# An antibody Fv on the helical face of TsaE

The surface covered by this antibody was a mostly helical face of TsaE, a tRNA threonylcarbamoyladenosine biosynthesis protein from Gammaproteobacteria. It mixed nonpolar side chains with charged ones and was bordered by loops.

Target sequence: MQIKLRNTEATEAFGAELSRLLPHKCLIFLKGQLGAGKTTLVRGLLRAFGHQGAVKSPTYTLVEEYMSNGRAVIHFDLYRLSDPEELEWIGINDYLDQDAVCLIEWPEMGEGFLPEPDLVLTLSVVGQERNLKVETSNLSVKNFLSSVIKQRHTAIL

Starting Fv: VH: QVQLVQSGAEVKKPGSSVKVSCKASGGSFSTHGYSWVRQAPGQGLEWMGRILPVLEFTNYAQKFQGRVTITADKSTSTAYMELSSLRSEDTAVYYCAREGEYDGNYPIRFAYWGQGTLVTVSS VL: DIQMTQSPSSVSASVGDRVTITCRASQGNNNRLAWYQQTPGKAPKLLIYAASNLQSGVPSRFSGSGSGTDFTLTISSLQPEDFATYYCQQENNLIITFGPGTKVDIK

Predicted complex (target, then binder):
Amino acid sequence: MQIKLRNTEATEAFGAELSRLLPHKCLIFLKGQLGAGKTTLVRGLLRAFGHQGAVKSPTYTLVEEYMSNGRAVIHFDLYRLSDPEELEWIGINDYLDQDAVCLIEWPEMGEGFLPEPDLVLTLSVVGQERNLKVETSNLSVKNFLSSVIKQRHTAIL
Amino acid sequence: QVQLVQSGAEVKKPGSSVKVSCKASGGSFSTHGYSWVRQAPGQGLEWMGRILPVLEFTNYAQKFQGRVTITADKSTSTAYMELSSLRSEDTAVYYCAREGEYDGNYPIRFAYWGQGTLVTVSS
Amino acid sequence: DIQMTQSPSSVSASVGDRVTITCRASQGNNNRLAWYQQTPGKAPKLLIYAASNLQSGVPSRFSGSGSGTDFTLTISSLQPEDFATYYCQQENNLIITFGPGTKVDIK
């Protein structure tokens, strides 16, 4: 499933709408080049859960944890991961076992040490816009998103 | 100050369609969700569906799926609801409603309402 | 689909009375509940959101409480303008459901 995000405002809005669809425990992979809007999407999601502070990618700290309105969110950035085995060192499985929405930027850097995600979001740059590819193994989320996208595509004919 | 102004009352025959407009002013149009809620005479409120214009996302109550189409025109800051295959049971006041502020405003609630549009379906 | 009930369906009350209206959801909604007031011939007006947050411009005599499946709207001292119908509303996965309403009439 693919959609076009016209600007930063749309990317934040998608993150916010996504927050309304997620179960309490959910693993999300965020893919895309540097500056593609991954952290912008995370900001929209966190703001929708009620987070009021700054949101930046934990590129150097590896992980950032949030608690807002009874929802736990754990944001990873693996960009600077030098060896995937470091994920075992930080106890990645203990984080992923929590009742939380886990968001992993640059999941390819941890290949072999991450479980299958519930959702994969891939951002690519197209001029001033972004293309968002959505892949999900969660049947409820998949069916809902497909229904919403089909309704929009029908109107565009 | 946010205002929602709806199109005027309509009288329709069974089997026809109606399209009601809702023009928004006094705020950002595209980044807030707009819903349509109807109320038959002497009855309660019934949610029909929602659009978020910035994403062109729509979703509908199952009861109206296949008969309702909700659209938005960002250039005129106007949301639309079209209901097809009208029956006498569709006689109601149709409201448009805008969600409260997007940012940090969870859950969905309707902070702003249009004045309502009476649609009468009669033979 | 989440089903909503309201209790009572109607109540007769006098100016100055304390009025309590309850709303029950068929399953928990993580406090995604709002309350509305509607006077005849007018659009609904938002009173309370997120179960207990007072909407801007709403008098402090209105309050909301509850969690899980059971929620309450309280009017601490009924005023003449409060004779109306009150609706609860929940949201779950972008699906909106209104309660059937509670009519508050003058005694």

All structures and shifts in binding here came from computation, not experiment. Numbering runs sequentially along each chain. Antibody residues are marked VH or VL, and unmarked residues belong to TsaE. Each round was compared with the parent, the best design up to that point.

## CDR-H2 against the helix

Round 1 changed L to T at VH position 52, and predicted binding was far weaker. The leucine had packed against E17, whereas the variant could not be placed reliably on the target. Threonine, shorter and more polar, may have failed to supply that packing.

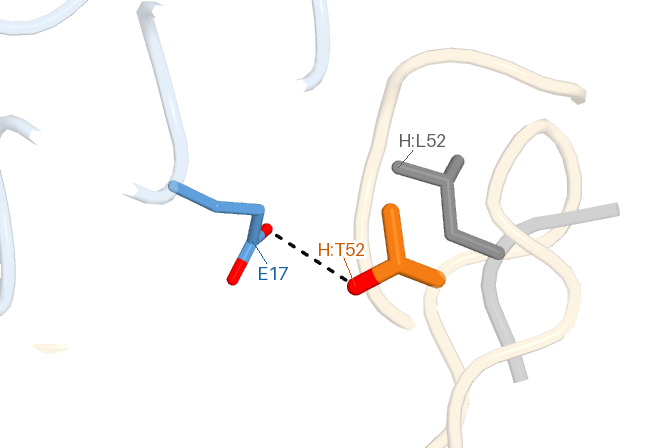
L to T at VH position 52 beside E17, with the old side chain gray, the new one orange and target residues blue. The close-ups each come from a single predicted structure, whose polar contacts are dashed; some don't hold up in repeat predictions, and the text doesn't count them.

Round 2 combined S to A at VH position 28, L to Y at VH 52 and E to Y at VH 56. It underperformed badly in silico. VH S28 had made no lasting contact, but VH L52 had rested on E17, and VH E56 had paired with R6 and lain against R152. With no dependable model of the complex, the loss could not be assigned to one change.

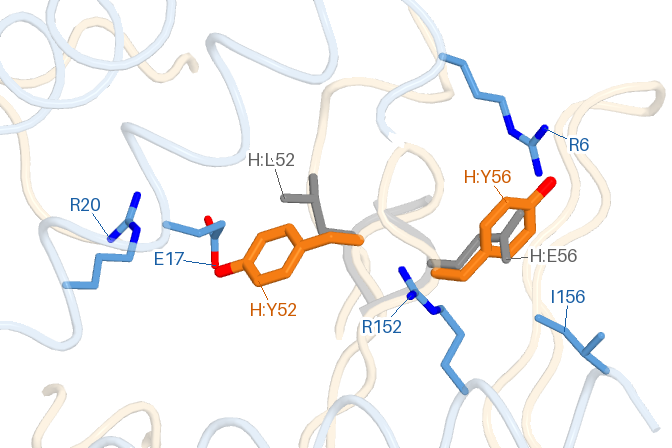
L to Y at VH 52 and E to Y at VH 56, overlaid on the earlier pose near R6, E17 and R152.

## The light-chain edge and CDR-H3

Round 3, N to D at VL position 30, gave a better predicted binder. The asparagine in CDR-L1 had only grazed H24 and R71. Aspartate packed against H24, hydrogen-bonded to it and formed a salt bridge with R71, so adding negative charge at nearly constant size probably suited this basic edge. It became the parent.

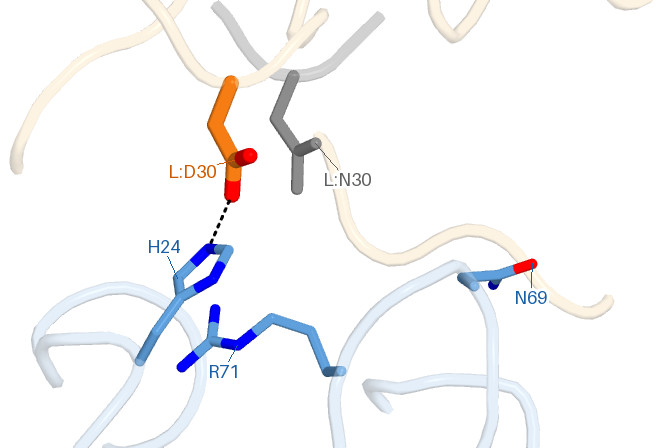
N to D at VL 30, with H24, N69 and R71.

In round 4, Y to S at VH position 102 came with N to K at VL position 93, and the pair was predicted to bind more tightly. Serine gave up the tyrosine's packing on A16, while lysine lost the asparagine's hydrogen bond to S140 and merely brushed the target. Those losses did not explain the gain. It may have come from rearrangement around R20, which acquired a backbone hydrogen bond with VH N105 and packing from VL E91, although VH Y106 lost its backbone bonds. Both changes were kept.

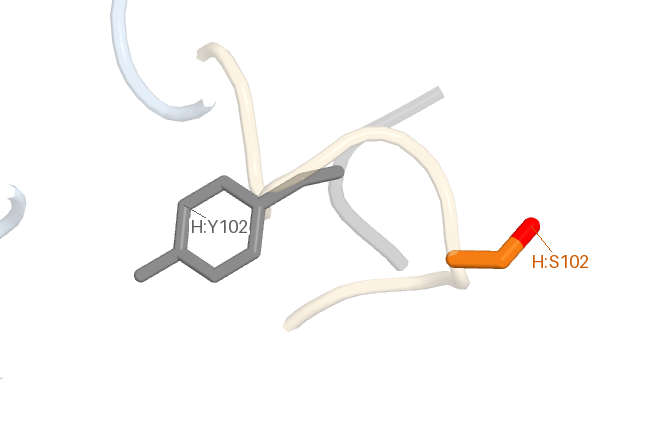
Y to S at VH 102, with the old binder overlaid on the new pose and no target residue near enough to draw.

Round 5 changed E to D at VH position 56, S to N at VH 102 and D back to N at VL 30. Predicted binding was about the same. VH D56 retained salt bridges to R6 and R152, and VH N102 added hydrogen bonds to R20 and the A16 backbone. VL N30, however, lost the bonds to H24 and R71. Gains and losses may have cancelled, and the parent stayed.

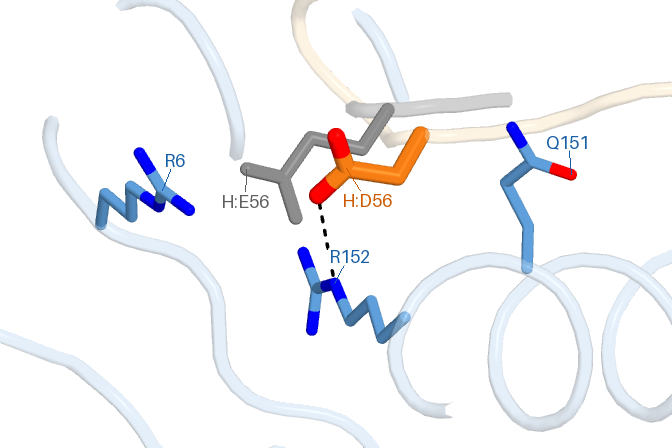
E to D at VH 56, with R6, Q151 and R152.

With R to I at VL position 32, round 6 was predicted to bind far more weakly. The arginine had sat near the like charges of R20 and R71, so removing it might have seemed helpful. Yet isoleucine found no stable contact, the VL D30 bridge to R71 disappeared, and VH L55 left F14. Perhaps the arginine had held CDR-L1 in a useful shape.

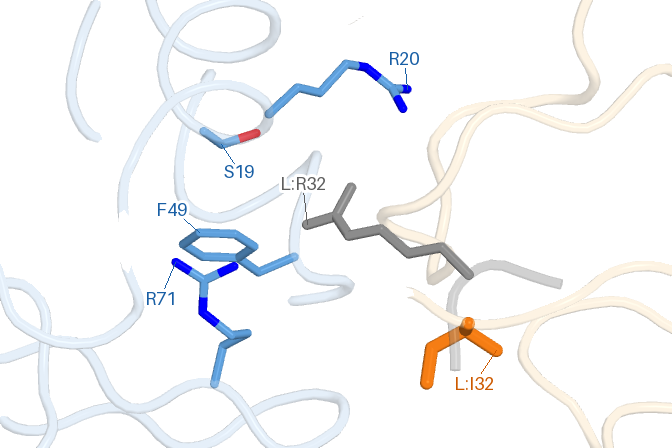
R to I at VL 32, with S19, R20, F49 and R71.

## Across the heavy-chain loops

Round 7 brought T to I at VH position 31, E to D at VH 56 and N to Q at VH 105, which together outperformed the parent in silico. Isoleucine packed on E9 as threonine had, and glutamine preserved the backbone hydrogen bond to R20. Aspartate kept the R152 salt bridge but not the one to R6. The contacts offered no clear reason for the improvement, and all three changes were carried forward.

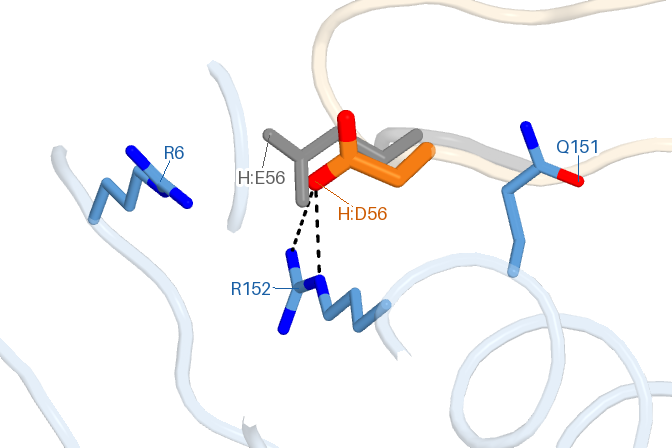
E to D at VH 56, shown against R6, Q151 and R152.

Round 8 paired T to N at VH position 58 with Y to K at VH 106 and was a much poorer predicted binder. The backbone hydrogen bond from VH 58 to S147 survived. Lysine made a backbone bond to R20 but lost the ring's packing on A48, F49 and N69, and the VH Q105 bond to R20 and VL D30 bridge to R71 also went. Trading an aromatic ring for positive charge near two arginines was the likelier cause, though it was not tested alone.

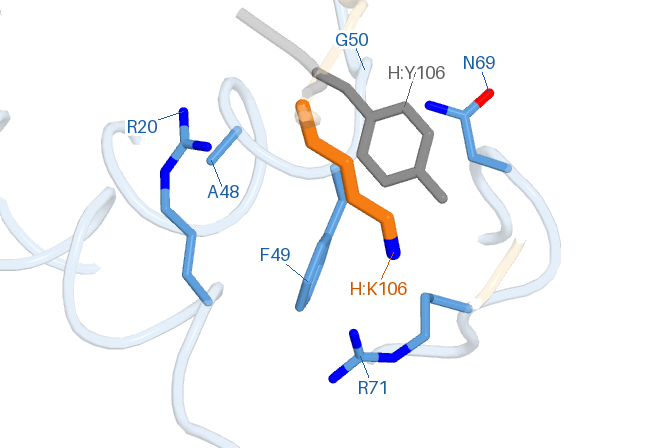
Y to K at VH 106, with R20, A48, F49, N69 and R71.

For round 9, V to R at VH position 54 and Y to L at VH 106, predicted binding was much weaker. Valine had fitted against E9 and A10, and tyrosine had covered A48, F49 and N69. The variant had no trustworthy pose. Arginine may have been too long despite the nearby acid, or leucine a poor substitute for the ring.

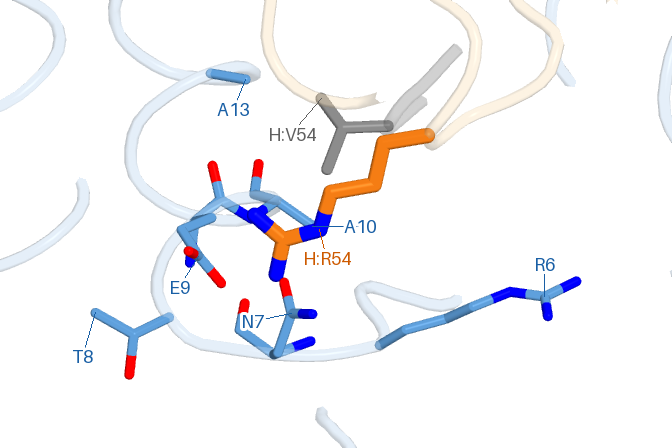
V to R at VH 54, overlaid on the earlier pose near R6, E9 and A10.

Round 10 changed L to F at VH position 55 and G to D at VH 104, and was predicted to bind far worse. Leucine had nestled among A10, A13, F14 and F144, while glycine had made a backbone-to-backbone hydrogen bond with A48. No convincing complex emerged. Either site may have lacked room for a larger residue.

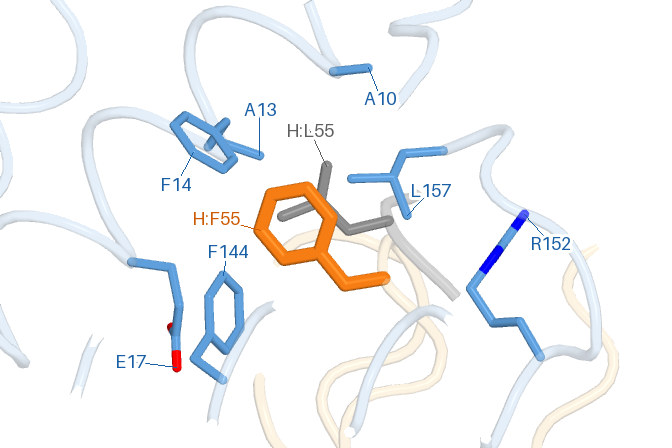
L to F at VH 55, with A10, A13, F14 and F144.

Round 11 repeated L to F at VH position 55, now with I to K at VH 108, and also underperformed heavily in silico. Phenylalanine packed on L5, A13, F14 and V148, but VH V54 lost E9 and VH D56 lost R152, suggesting a displaced loop. Lysine abandoned the isoleucine's packing on R20, possibly through charge repulsion. A new salt bridge from VH E99 to R20 did not compensate.

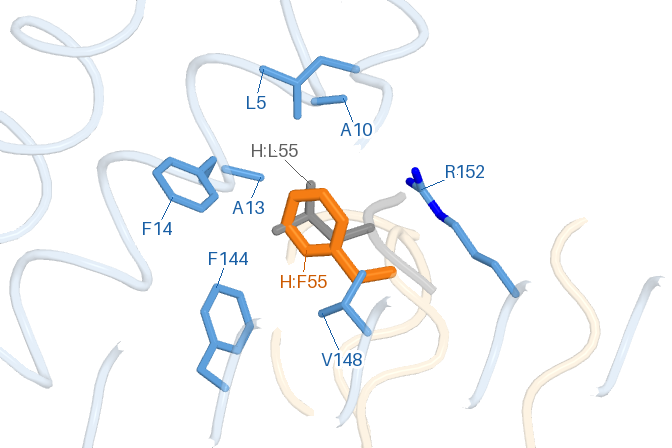
L to F at VH 55, with L5, A13, F14, V148 and R152.

## Around E17 and F14

Round 12 changed L to Y at VL position 94 and was predicted to bind worse. Tyrosine kept the leucine's packing on R20 and L21 and added a hydrogen bond to E17. Meanwhile VH R50 lost its salt bridge to E17, and VH Q105 its bond to R20. The new bond seemed to come at the expense of existing ones.

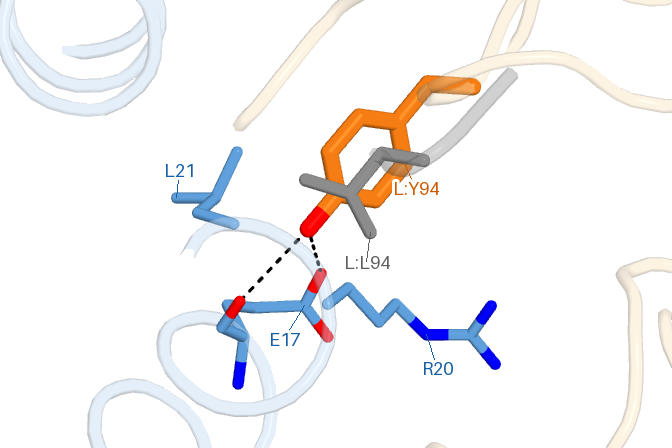
L to Y at VL 94, with E17, R20 and L21.

In round 13, L to F at VH position 52 produced a far poorer predicted binder. The leucine's packing on E17 gave way to an uncertain pose. Since threonine, phenylalanine and, alongside other changes, tyrosine all fared badly, this site probably needed leucine's shape as well as its hydrophobicity.

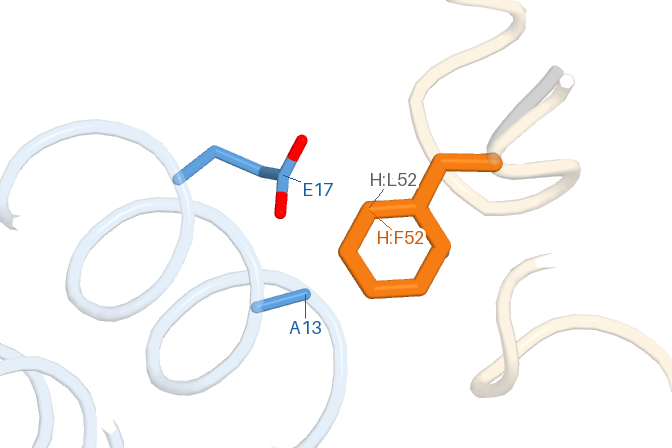
L to F at VH 52, with A13 and E17.

Round 14 combined I to L at VH position 51 with L to I at VH 55, leaving predicted binding essentially unchanged. Either residue at VH 51 only skimmed Q151. VH I55 held on to A10 and F144 but lost A13 and F14, suggesting some tolerance for a similarly sized aliphatic residue. The parent was retained.

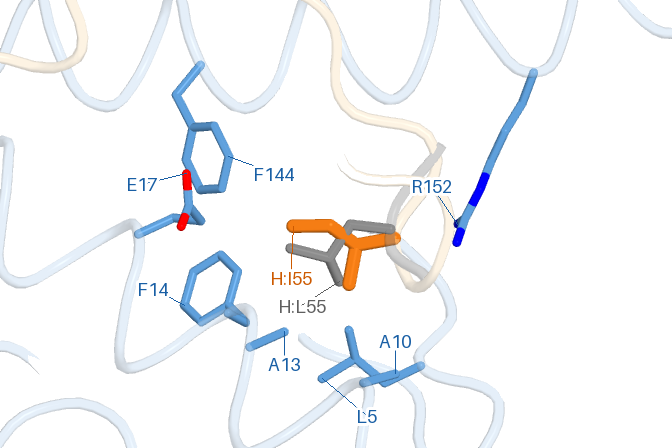
L to I at VH 55, with A10, A13, F14 and F144.

## What TsaE wants from a binder

The best design came from round 7 and was predicted to bind far better than the start, with a confidently modelled interface. It carried VH I31, D56, S102 and Q105, and VL D30 and K93.

Its sequence: VH: QVQLVQSGAEVKKPGSSVKVSCKASGGSFSIHGYSWVRQAPGQGLEWMGRILPVLDFTNYAQKFQGRVTITADKSTSTAYMELSSLRSEDTAVYYCAREGESDGQYPIRFAYWGQGTLVTVSS VL: DIQMTQSPSSVSASVGDRVTITCRASQGNDNRLAWYQQTPGKAPKLLIYAASNLQSGVPSRFSGSGSGTDFTLTISSLQPEDFATYYCQQENKLIITFGPGTKVDIK

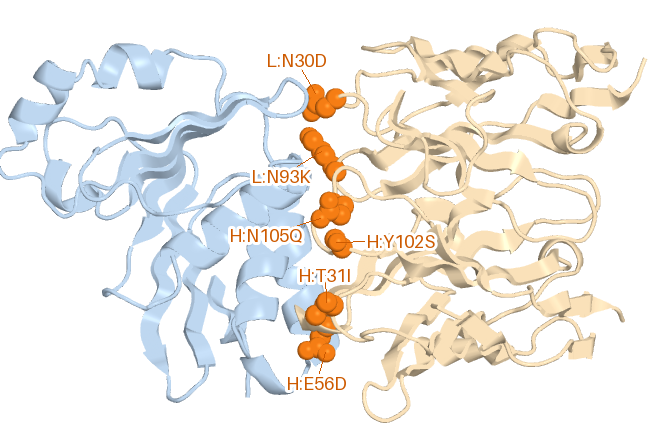
The whole final complex, with TsaE pale blue, the Fv pale orange and side chains differing from the start as orange spheres.

The predictions favored compact nonpolar side chains along the helix: leucine at VH 52, valine at VH 54 and leucine or isoleucine at VH 55, with VH F57 covering F144 and V148. Around this core, they favored acids facing target arginines, at VL 30 for R71, VH 56 for R152 and VL 91 for R20, while VH R50 paired with E17. They also supported keeping VL R32 and VL L94 and, less directly because these were only changed in combinations, VH G104, Y106 and I108.

The modelled results argued against aromatic rings at VH 52 and VL 94, and probably against one at VH 55 or lysine at VH 106 or 108. Even an apparent charge clash, as at VL 32, was better left in place than swapped for isoleucine in these predictions.